Side-chain replacements in a minibinder against a RES domain protein

The surface that the binder covers belongs to a RES domain-containing protein from Gemmatimonadota. It consists mostly of loops and helical segments, and it mixes nonpolar side chains with arginines and lysines. The binder is a helical miniprotein of 91 residues.

Target sequence: MLAWRVCKARYPAYDGTGAMLWGARWNSPGHPIIYATDSFAGAILELLAHSARPRTLPREPHHGIEIEIPDDLIEVVDPAAVPGWEGKASRSARAFGDAWLAEQRSAVLLVPALPCRPVGRNVLINPAHPDAERISPGPPFPVPWDERLF

Starting binder sequence: SEFNFNFEEDEDFDYDEDYQKGFIAYIVLKYVENGKLSEEDKEEFREVVKMVPGIEIESDEELEKRVKFLVSYALNNEEIKKYFDLYEKYR

All structures and outcomes described here are model predictions, and none comes from an experiment. Each mutant carries two replacements in the binder and is compared with the working design, the best sequence up to that point.

Mutant 1. Replacing glutamate 11 with glutamine and phenylalanine 45 with methionine is computed to be strongly unfavorable. In the starting design, Glu11 forms salt bridges with target Arg53 and Arg59, while Phe45, in the second helix, rests against target Trp22. The mutant has no reliably modelled binding position. Glutamine lacks the charge and methionine the flat ring, so either loss could be responsible.

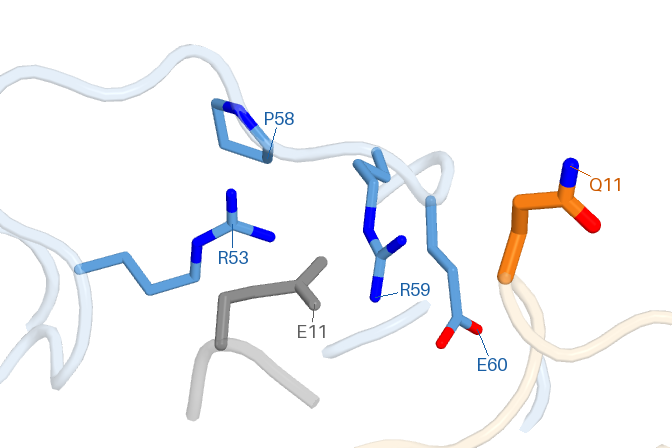
Glutamate 11 to glutamine, overlaid on the earlier pose near target Arg53, Arg59 and Glu60, with the old side chain gray, the new one orange and target residues blue. Each close-up shows one of several predicted models, with close polar atoms joined by dashes; some don't hold up in repeat predictions, and the text doesn't count them.

Mutant 2. Glycine 22 to valine, with isoleucine 80 to glycine, is computed to be favorable. Neither binder position makes steady contact with the target, before or after. Elsewhere, binder Asp14 gains a salt bridge to target Lys8, while Tyr15 lets go of that lysine and Phe13 leaves target Trp22. These exchanges offer no clear explanation, although valine may steady the first helix better than glycine does. Both replacements enter the working design.

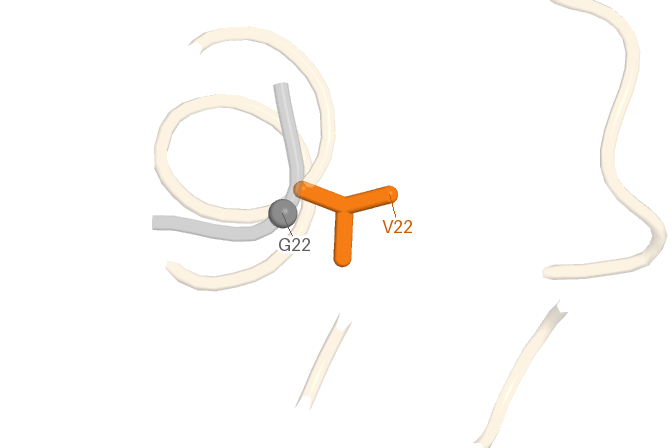
Glycine 22 to valine, with no target residue near enough to draw.

Mutant 3. Changing isoleucine 55 to methionine and glutamate 62 to glutamine is computed to be very unfavorable. Ile55, in a loop, packs against target Trp22, Gly23 and Ala24 and shares a backbone hydrogen bond with target Lys88. Methionine reaches target Arg94 but loses both Trp22 and the hydrogen bond. Gln62 gives up the salt bridge that glutamate makes with Arg94. A new contact between binder Glu56 and target Ala89 apparently cannot compensate.

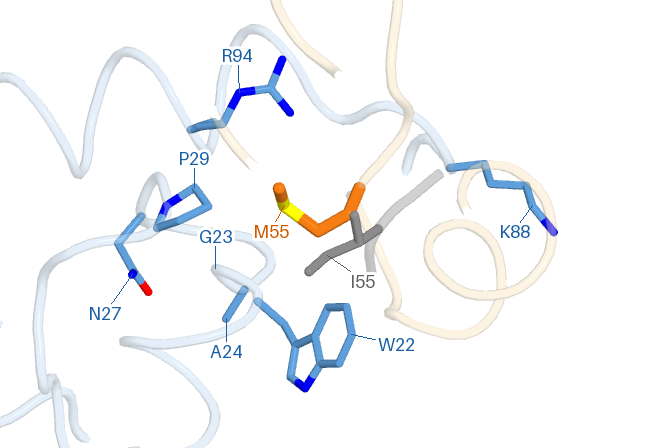
Isoleucine 55 to methionine among target Trp22, Gly23, Ala24, Lys88 and Arg94.

Mutant 4. Tyrosine 73 to serine and tyrosine 83 to arginine form a pair computed to be highly unfavorable. Tyr73, in the third helix, covers target Met20 and Leu21, and Tyr83 grazes target Thr17 and Leu21. The mutant cannot be placed on the target with confidence. Serine is probably too small to cover these nonpolar side chains, and arginine brings a charge near them.

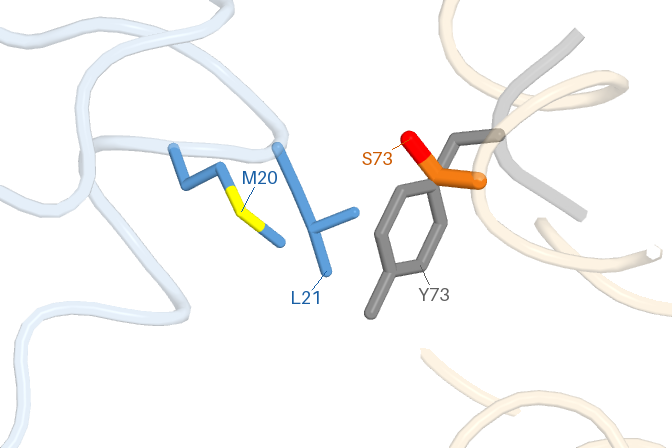
Tyrosine 73 to serine beside target Met20 and Leu21.

Mutant 5. Phenylalanine 45 to methionine, now with glutamate 56 to lysine, is computed to be unfavorable. Met45 only brushes target Trp22, against which the phenyl ring packs. Glu56 lies along target Lys88, whereas lysine scarcely reaches Lys88 or Ala89, perhaps through charge repulsion. A bound arrangement survives with Met45 here, which casts suspicion on Gln11 in mutant 1, though the working design has since changed.

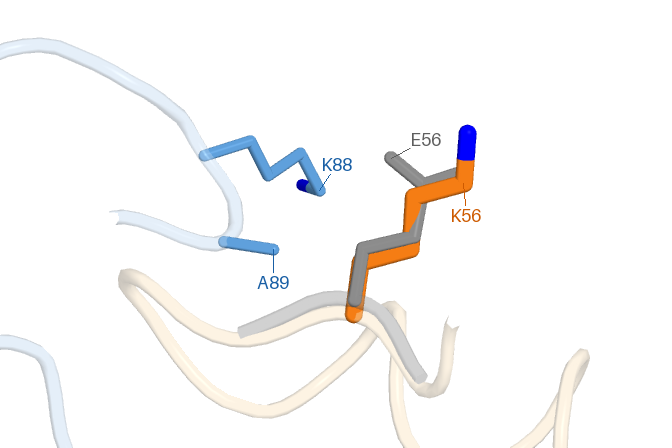
Glutamate 56 to lysine near target Lys88 and Ala89.

Mutant 6. Exchanging phenylalanine 23 for valine and leucine 70 for lysine is computed to be strongly unfavorable. Binder Phe23 makes only light contact with target Trp22, but Leu70 packs against both Leu21 and Trp22. No dependable complex emerges. Lysine would put a charge against this nonpolar patch, and the smaller valine may also loosen the binder's own core.

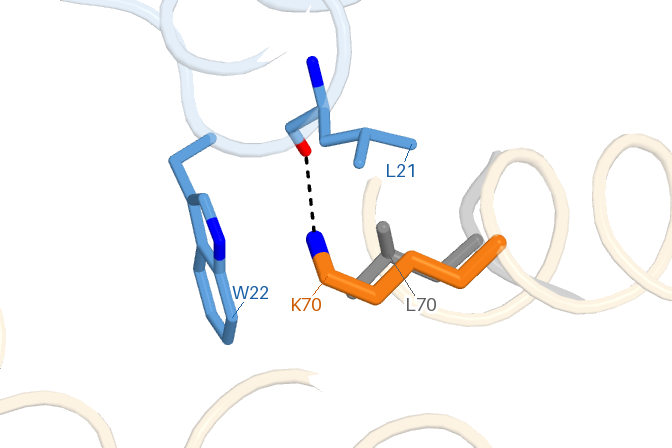
Leucine 70 to lysine beside target Leu21 and Trp22.

Mutant 7. Valine 52 to alanine, combined with glutamate 56 to serine, is computed to be unfavorable. Alanine loses the contact that binder Val52 makes with target Trp22. Serine leaves target Lys88 and only skims Ala89 and Arg94. Binder Tyr15 gains packing with target Arg53, and Asp16 a hydrogen bond to the backbone of target Ala52, but these seem not to offset the two shortened side chains.

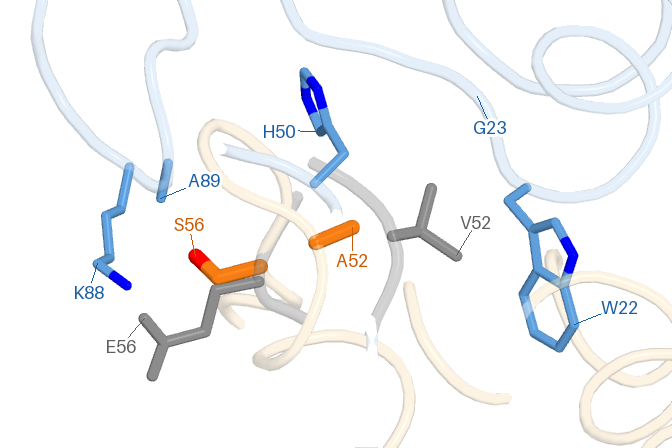
Valine 52 to alanine and glutamate 56 to serine, with target Trp22, Lys88 and Ala89.

Mutant 8. Enlarging valine 49 to isoleucine and isoleucine 55 to phenylalanine is computed to be unfavorable. Both original residues pack against target Trp22, and neither new one does. Phe55 keeps target Gly23, Ala24 and the backbone hydrogen bond to Lys88, and it adds Arg94. The result suggests that fit around the tryptophan matters more than added nonpolar bulk.

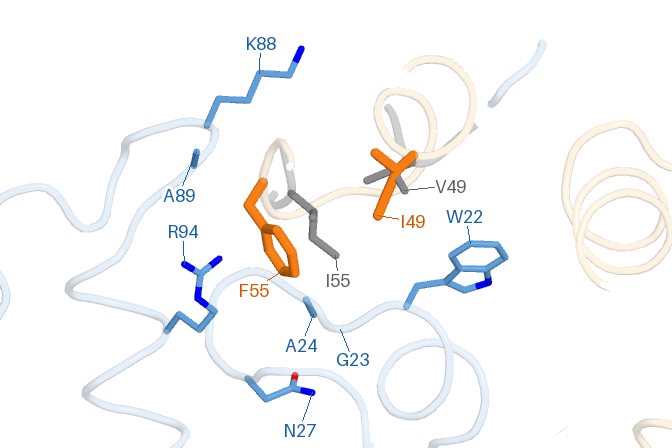
Valine 49 to isoleucine and isoleucine 55 to phenylalanine, with target Trp22, Gly23, Ala24, Lys88 and Arg94.

Mutant 9. Glutamate 56 to aspartate, with phenylalanine 69 to methionine, is computed to be very unfavorable. Phe69, in the third helix, spans target Met20, Leu21, Pro29 and Gly30, and methionine retains only Gly30. Asp56 keeps its charge but trades packing on target Lys88 for a faint contact with Ala89. Binder Ile55 also loses target Gly23. The missing ring is a likely cause, since a narrow chain covers less of this broad patch.

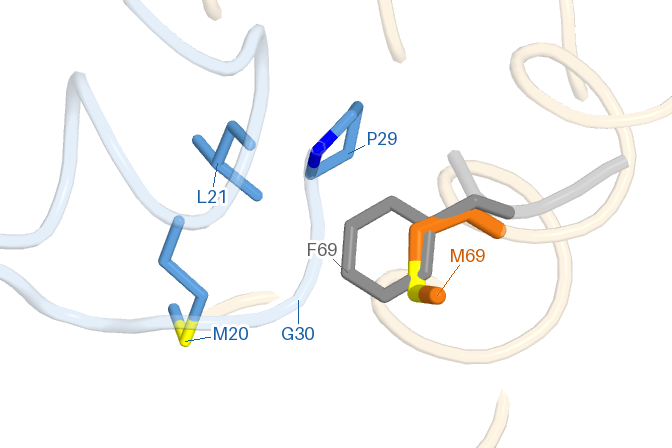
Phenylalanine 69 to methionine against target Met20, Leu21, Pro29 and Gly30.

Mutant 10. Shortening glutamate 17 to aspartate and phenylalanine 69 to alanine is computed to be highly unfavorable. Binder Glu17 packs against target Tyr11, and Phe69 covers the patch just described. The placement of the mutant is uncertain. Alanine offers even less surface than methionine, which fits a need for the ring, although Asp17 may share the blame.

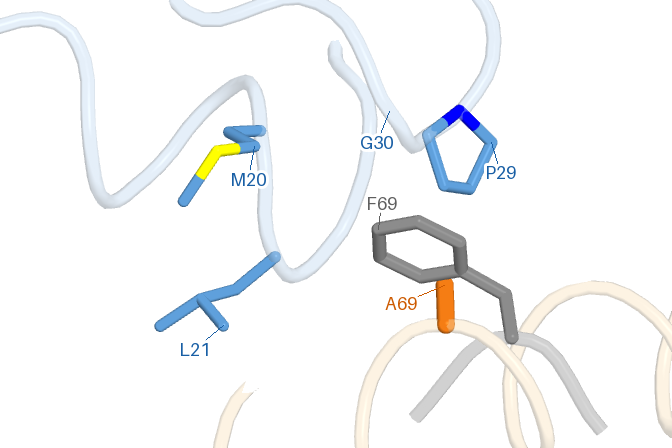
Phenylalanine 69 to alanine, with target Met20, Leu21, Pro29 and Gly30.

Mutant 11. Aspartate 10 to leucine, together with valine 48 to glutamate, is computed to be favorable. Binder Asp10 has no lasting target contact, while leucine lightly touches target Arg10. Val48 hardly reaches target Trp22, but the longer glutamate packs against it, presumably through its methylene groups. Binder Tyr15 gains packing with target Ala52, Asp16 a hydrogen bond to target Tyr11, and Tyr83 packing with target Leu21, although Leu70 loses Trp22. Both replacements are carried into the working design.

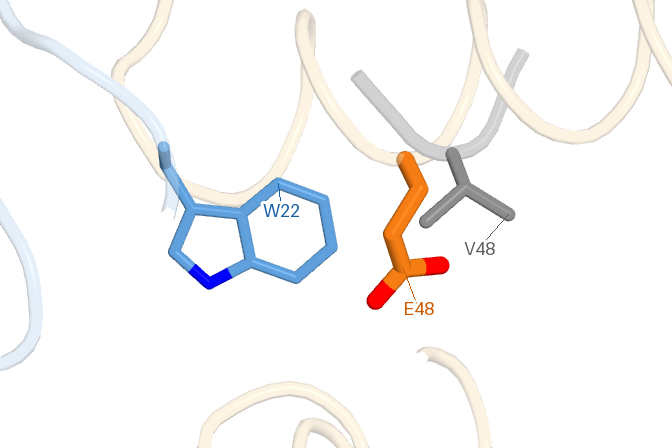
Valine 48 to glutamate beside target Trp22.

Mutant 12. Replacing glutamate 9 with aspartate and glutamate 43 with alanine is computed to be essentially neutral. Neither position holds a steady contact with the target in either form, which may explain the tolerance. Binder Asp12 gains packing against target Arg53 without evident benefit, and the working design stays as it is.

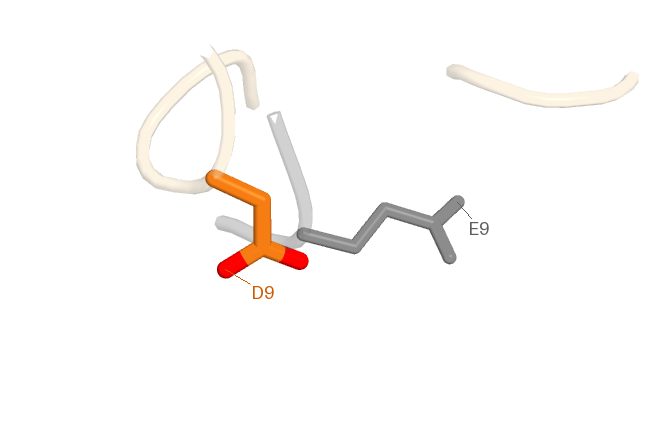
Glutamate 9 to aspartate, with no target residue within drawing range.

Mutant 13. Returning leucine 10 to aspartate while changing lysine 82 to glutamate is computed to be unfavorable. The light contact with target Arg10 disappears, and position 82 remains away from the target. The binder shifts: Asp14 takes over from Asp16 in bonding to target Arg10 and Tyr11, but comes near the like charge of target Glu60. Binder Tyr15 also loses target Ala52. Leu10 may therefore act indirectly, by setting the position of the acidic loop that follows it.

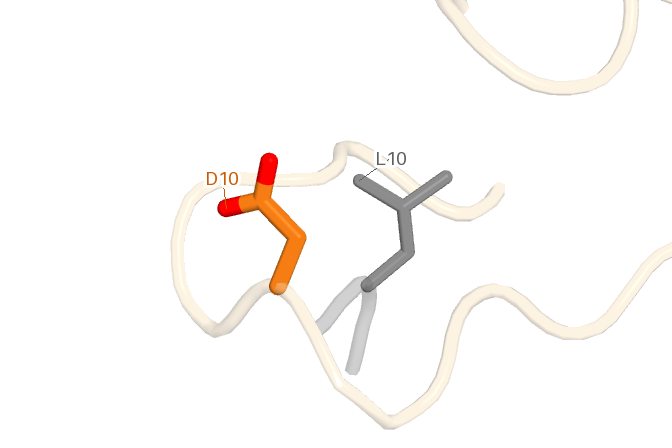
Leucine 10 to aspartate, with the old binder overlaid on the new pose and no target residue close enough to show.

Mutant 14. Aspartate 16 to leucine and arginine 66 to glutamate are together computed to be strongly unfavorable. Asp16 forms salt bridges with target Lys8 and Arg10 and a hydrogen bond with Tyr11. Arg66 donates a hydrogen bond to the backbone of target Trp22 and packs against Pro29. No credible bound arrangement remains. Each original residue sits near a like charge, target Glu60 and Arg94 respectively, but relieving that repulsion probably cannot repay the bonds that leucine and glutamate are unable to make.

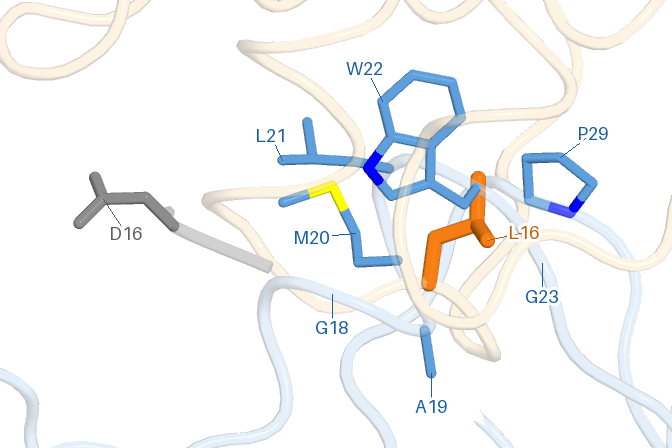
Aspartate 16 to leucine, overlaid on the earlier pose, with target Met20, Leu21, Trp22 and Pro29.

Mutant 15. Proline 53 to methionine, paired with leucine 70 to alanine, is computed to be very unfavorable. Binder Pro53 rests on target Trp22, and Leu70 on target Leu21. The mutant finds no well-defined position on the target. Methionine may free the loop that proline constrains after the second helix, while alanine would leave Leu21 less covered.

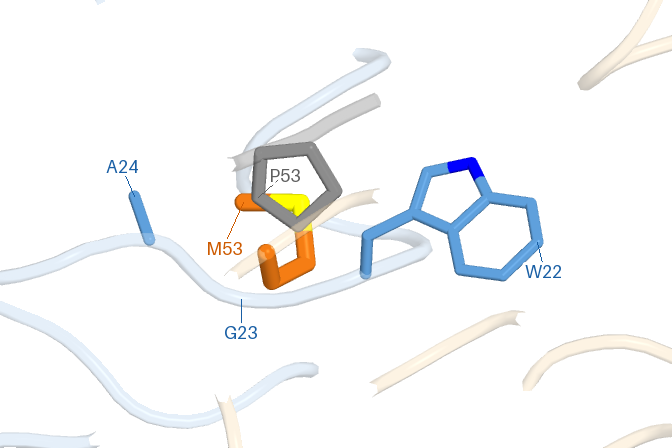
Proline 53 to methionine near target Trp22, Gly23 and Ala24.

Mutant 16. Changing proline 53 to leucine and tyrosine 73 to valine is computed to be highly unfavorable. These residues cover target Trp22 and the Met20–Leu21 pair, respectively, and without them the complex is not reliably modelled. Both new side chains are nonpolar, so shape appears to count as well as hydrophobicity. Neither position is varied alone, however.

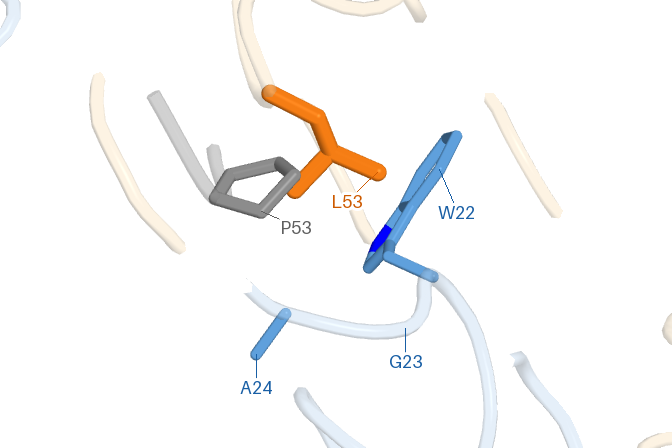
Proline 53 to leucine near target Trp22, Gly23 and Ala24.

Mutant 17. Leucine 10 to aspartate, this time with glutamate 56 to proline, is computed to be unfavorable. Proline, which has no backbone NH, packs against target Ala89 and loses the backbone hydrogen bond and packing that Glu56 has with Lys88. Asp10 makes no steady contact, and the binder shifts. Again binder Asp14 displaces Asp16 at target Arg10, and Tyr15 leaves target Ala52. The resemblance to mutant 13 suggests that their shared Asp10 causes this rearrangement.

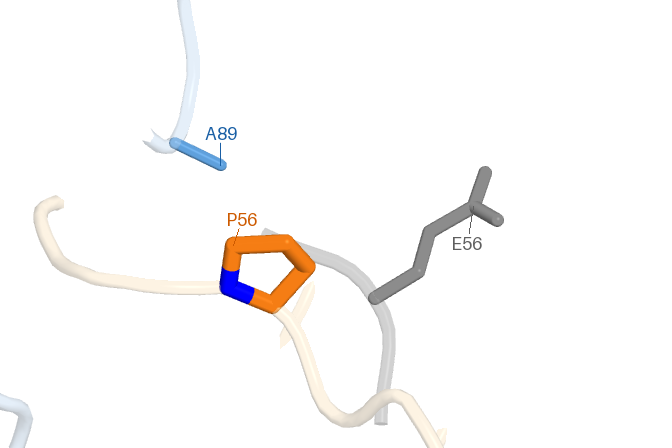
Glutamate 56 to proline near target Ala89, with the old binder overlaid on the new pose.

Mutant 18. Valine 52 to tryptophan, with isoleucine 55 to glutamine, is computed to be strongly unfavorable. The new tryptophan packs against target Trp22, as valine does. Ile55 by now only grazes the target, whereas glutamine packs on target Gly23 and hydrogen bonds to the backbone of Ala24 and Asn27. Yet the binder moves, and its Asp16 and Asp18 lose hydrogen bonds to target Tyr11, which binder Lys21 contacts instead. The bulky ring may force this movement, so that local gains come at a cost elsewhere.

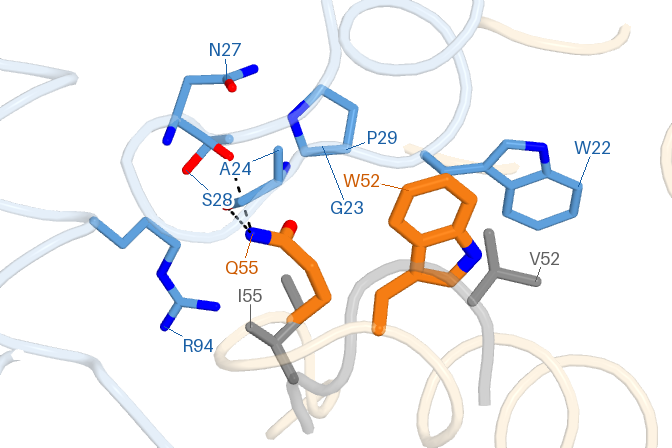
Valine 52 to tryptophan and isoleucine 55 to glutamine near target Trp22, Gly23, Ala24 and Asn27, with the old binder overlaid on the new pose.

The best design overall is mutant 11, which combines Leu10, Val22, Glu48 and Gly80. It is computed to be far more favorable than the starting design, and its interface is predicted with confidence.

Final binder sequence: SEFNFNFEELEDFDYDEDYQKVFIAYIVLKYVENGKLSEEDKEEFREEVKMVPGIEIESDEELEKRVKFLVSYALNNEEGKKYFDLYEKYR

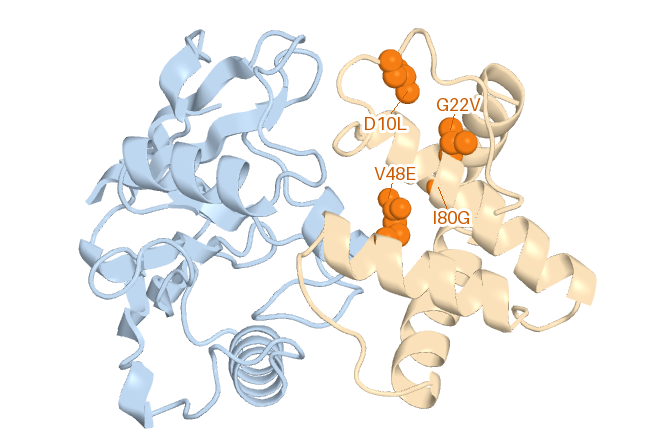
The final complex, with the target pale blue, the binder pale orange and the side chains that differ from the start as orange spheres.

The predictions favor a binder that closely surrounds target Trp22. Binder Phe23, Ile24, Phe45, Val49, Val52 and Pro53 supply nonpolar surfaces, Glu48 adds reach, and Gln20 and Arg66 provide hydrogen bonds. The adjoining patch of target Met20, Leu21, Pro29 and Gly30 appears to need broad aromatic side chains at binder positions 69 and 73, supported by Leu70 and Tyr83.

On the basic side of the site, the predictions favor acidic residues: binder Asp16 and Asp18 facing target Arg10 and Tyr11, with Asp16 also reaching Lys8, and binder Glu11 facing target Arg59. Leucine seems preferable to aspartate at binder position 10, and Ile55 and Glu56 are best retained in the loop by target Lys88.

Because all replacements come in pairs, individual effects remain inferences. The predictions nevertheless argue against shrinking the aromatic side chains, putting lysine at position 70, resizing the residues at 49, 52 and 53, or removing the groups that bond to the target's basic residues and backbone.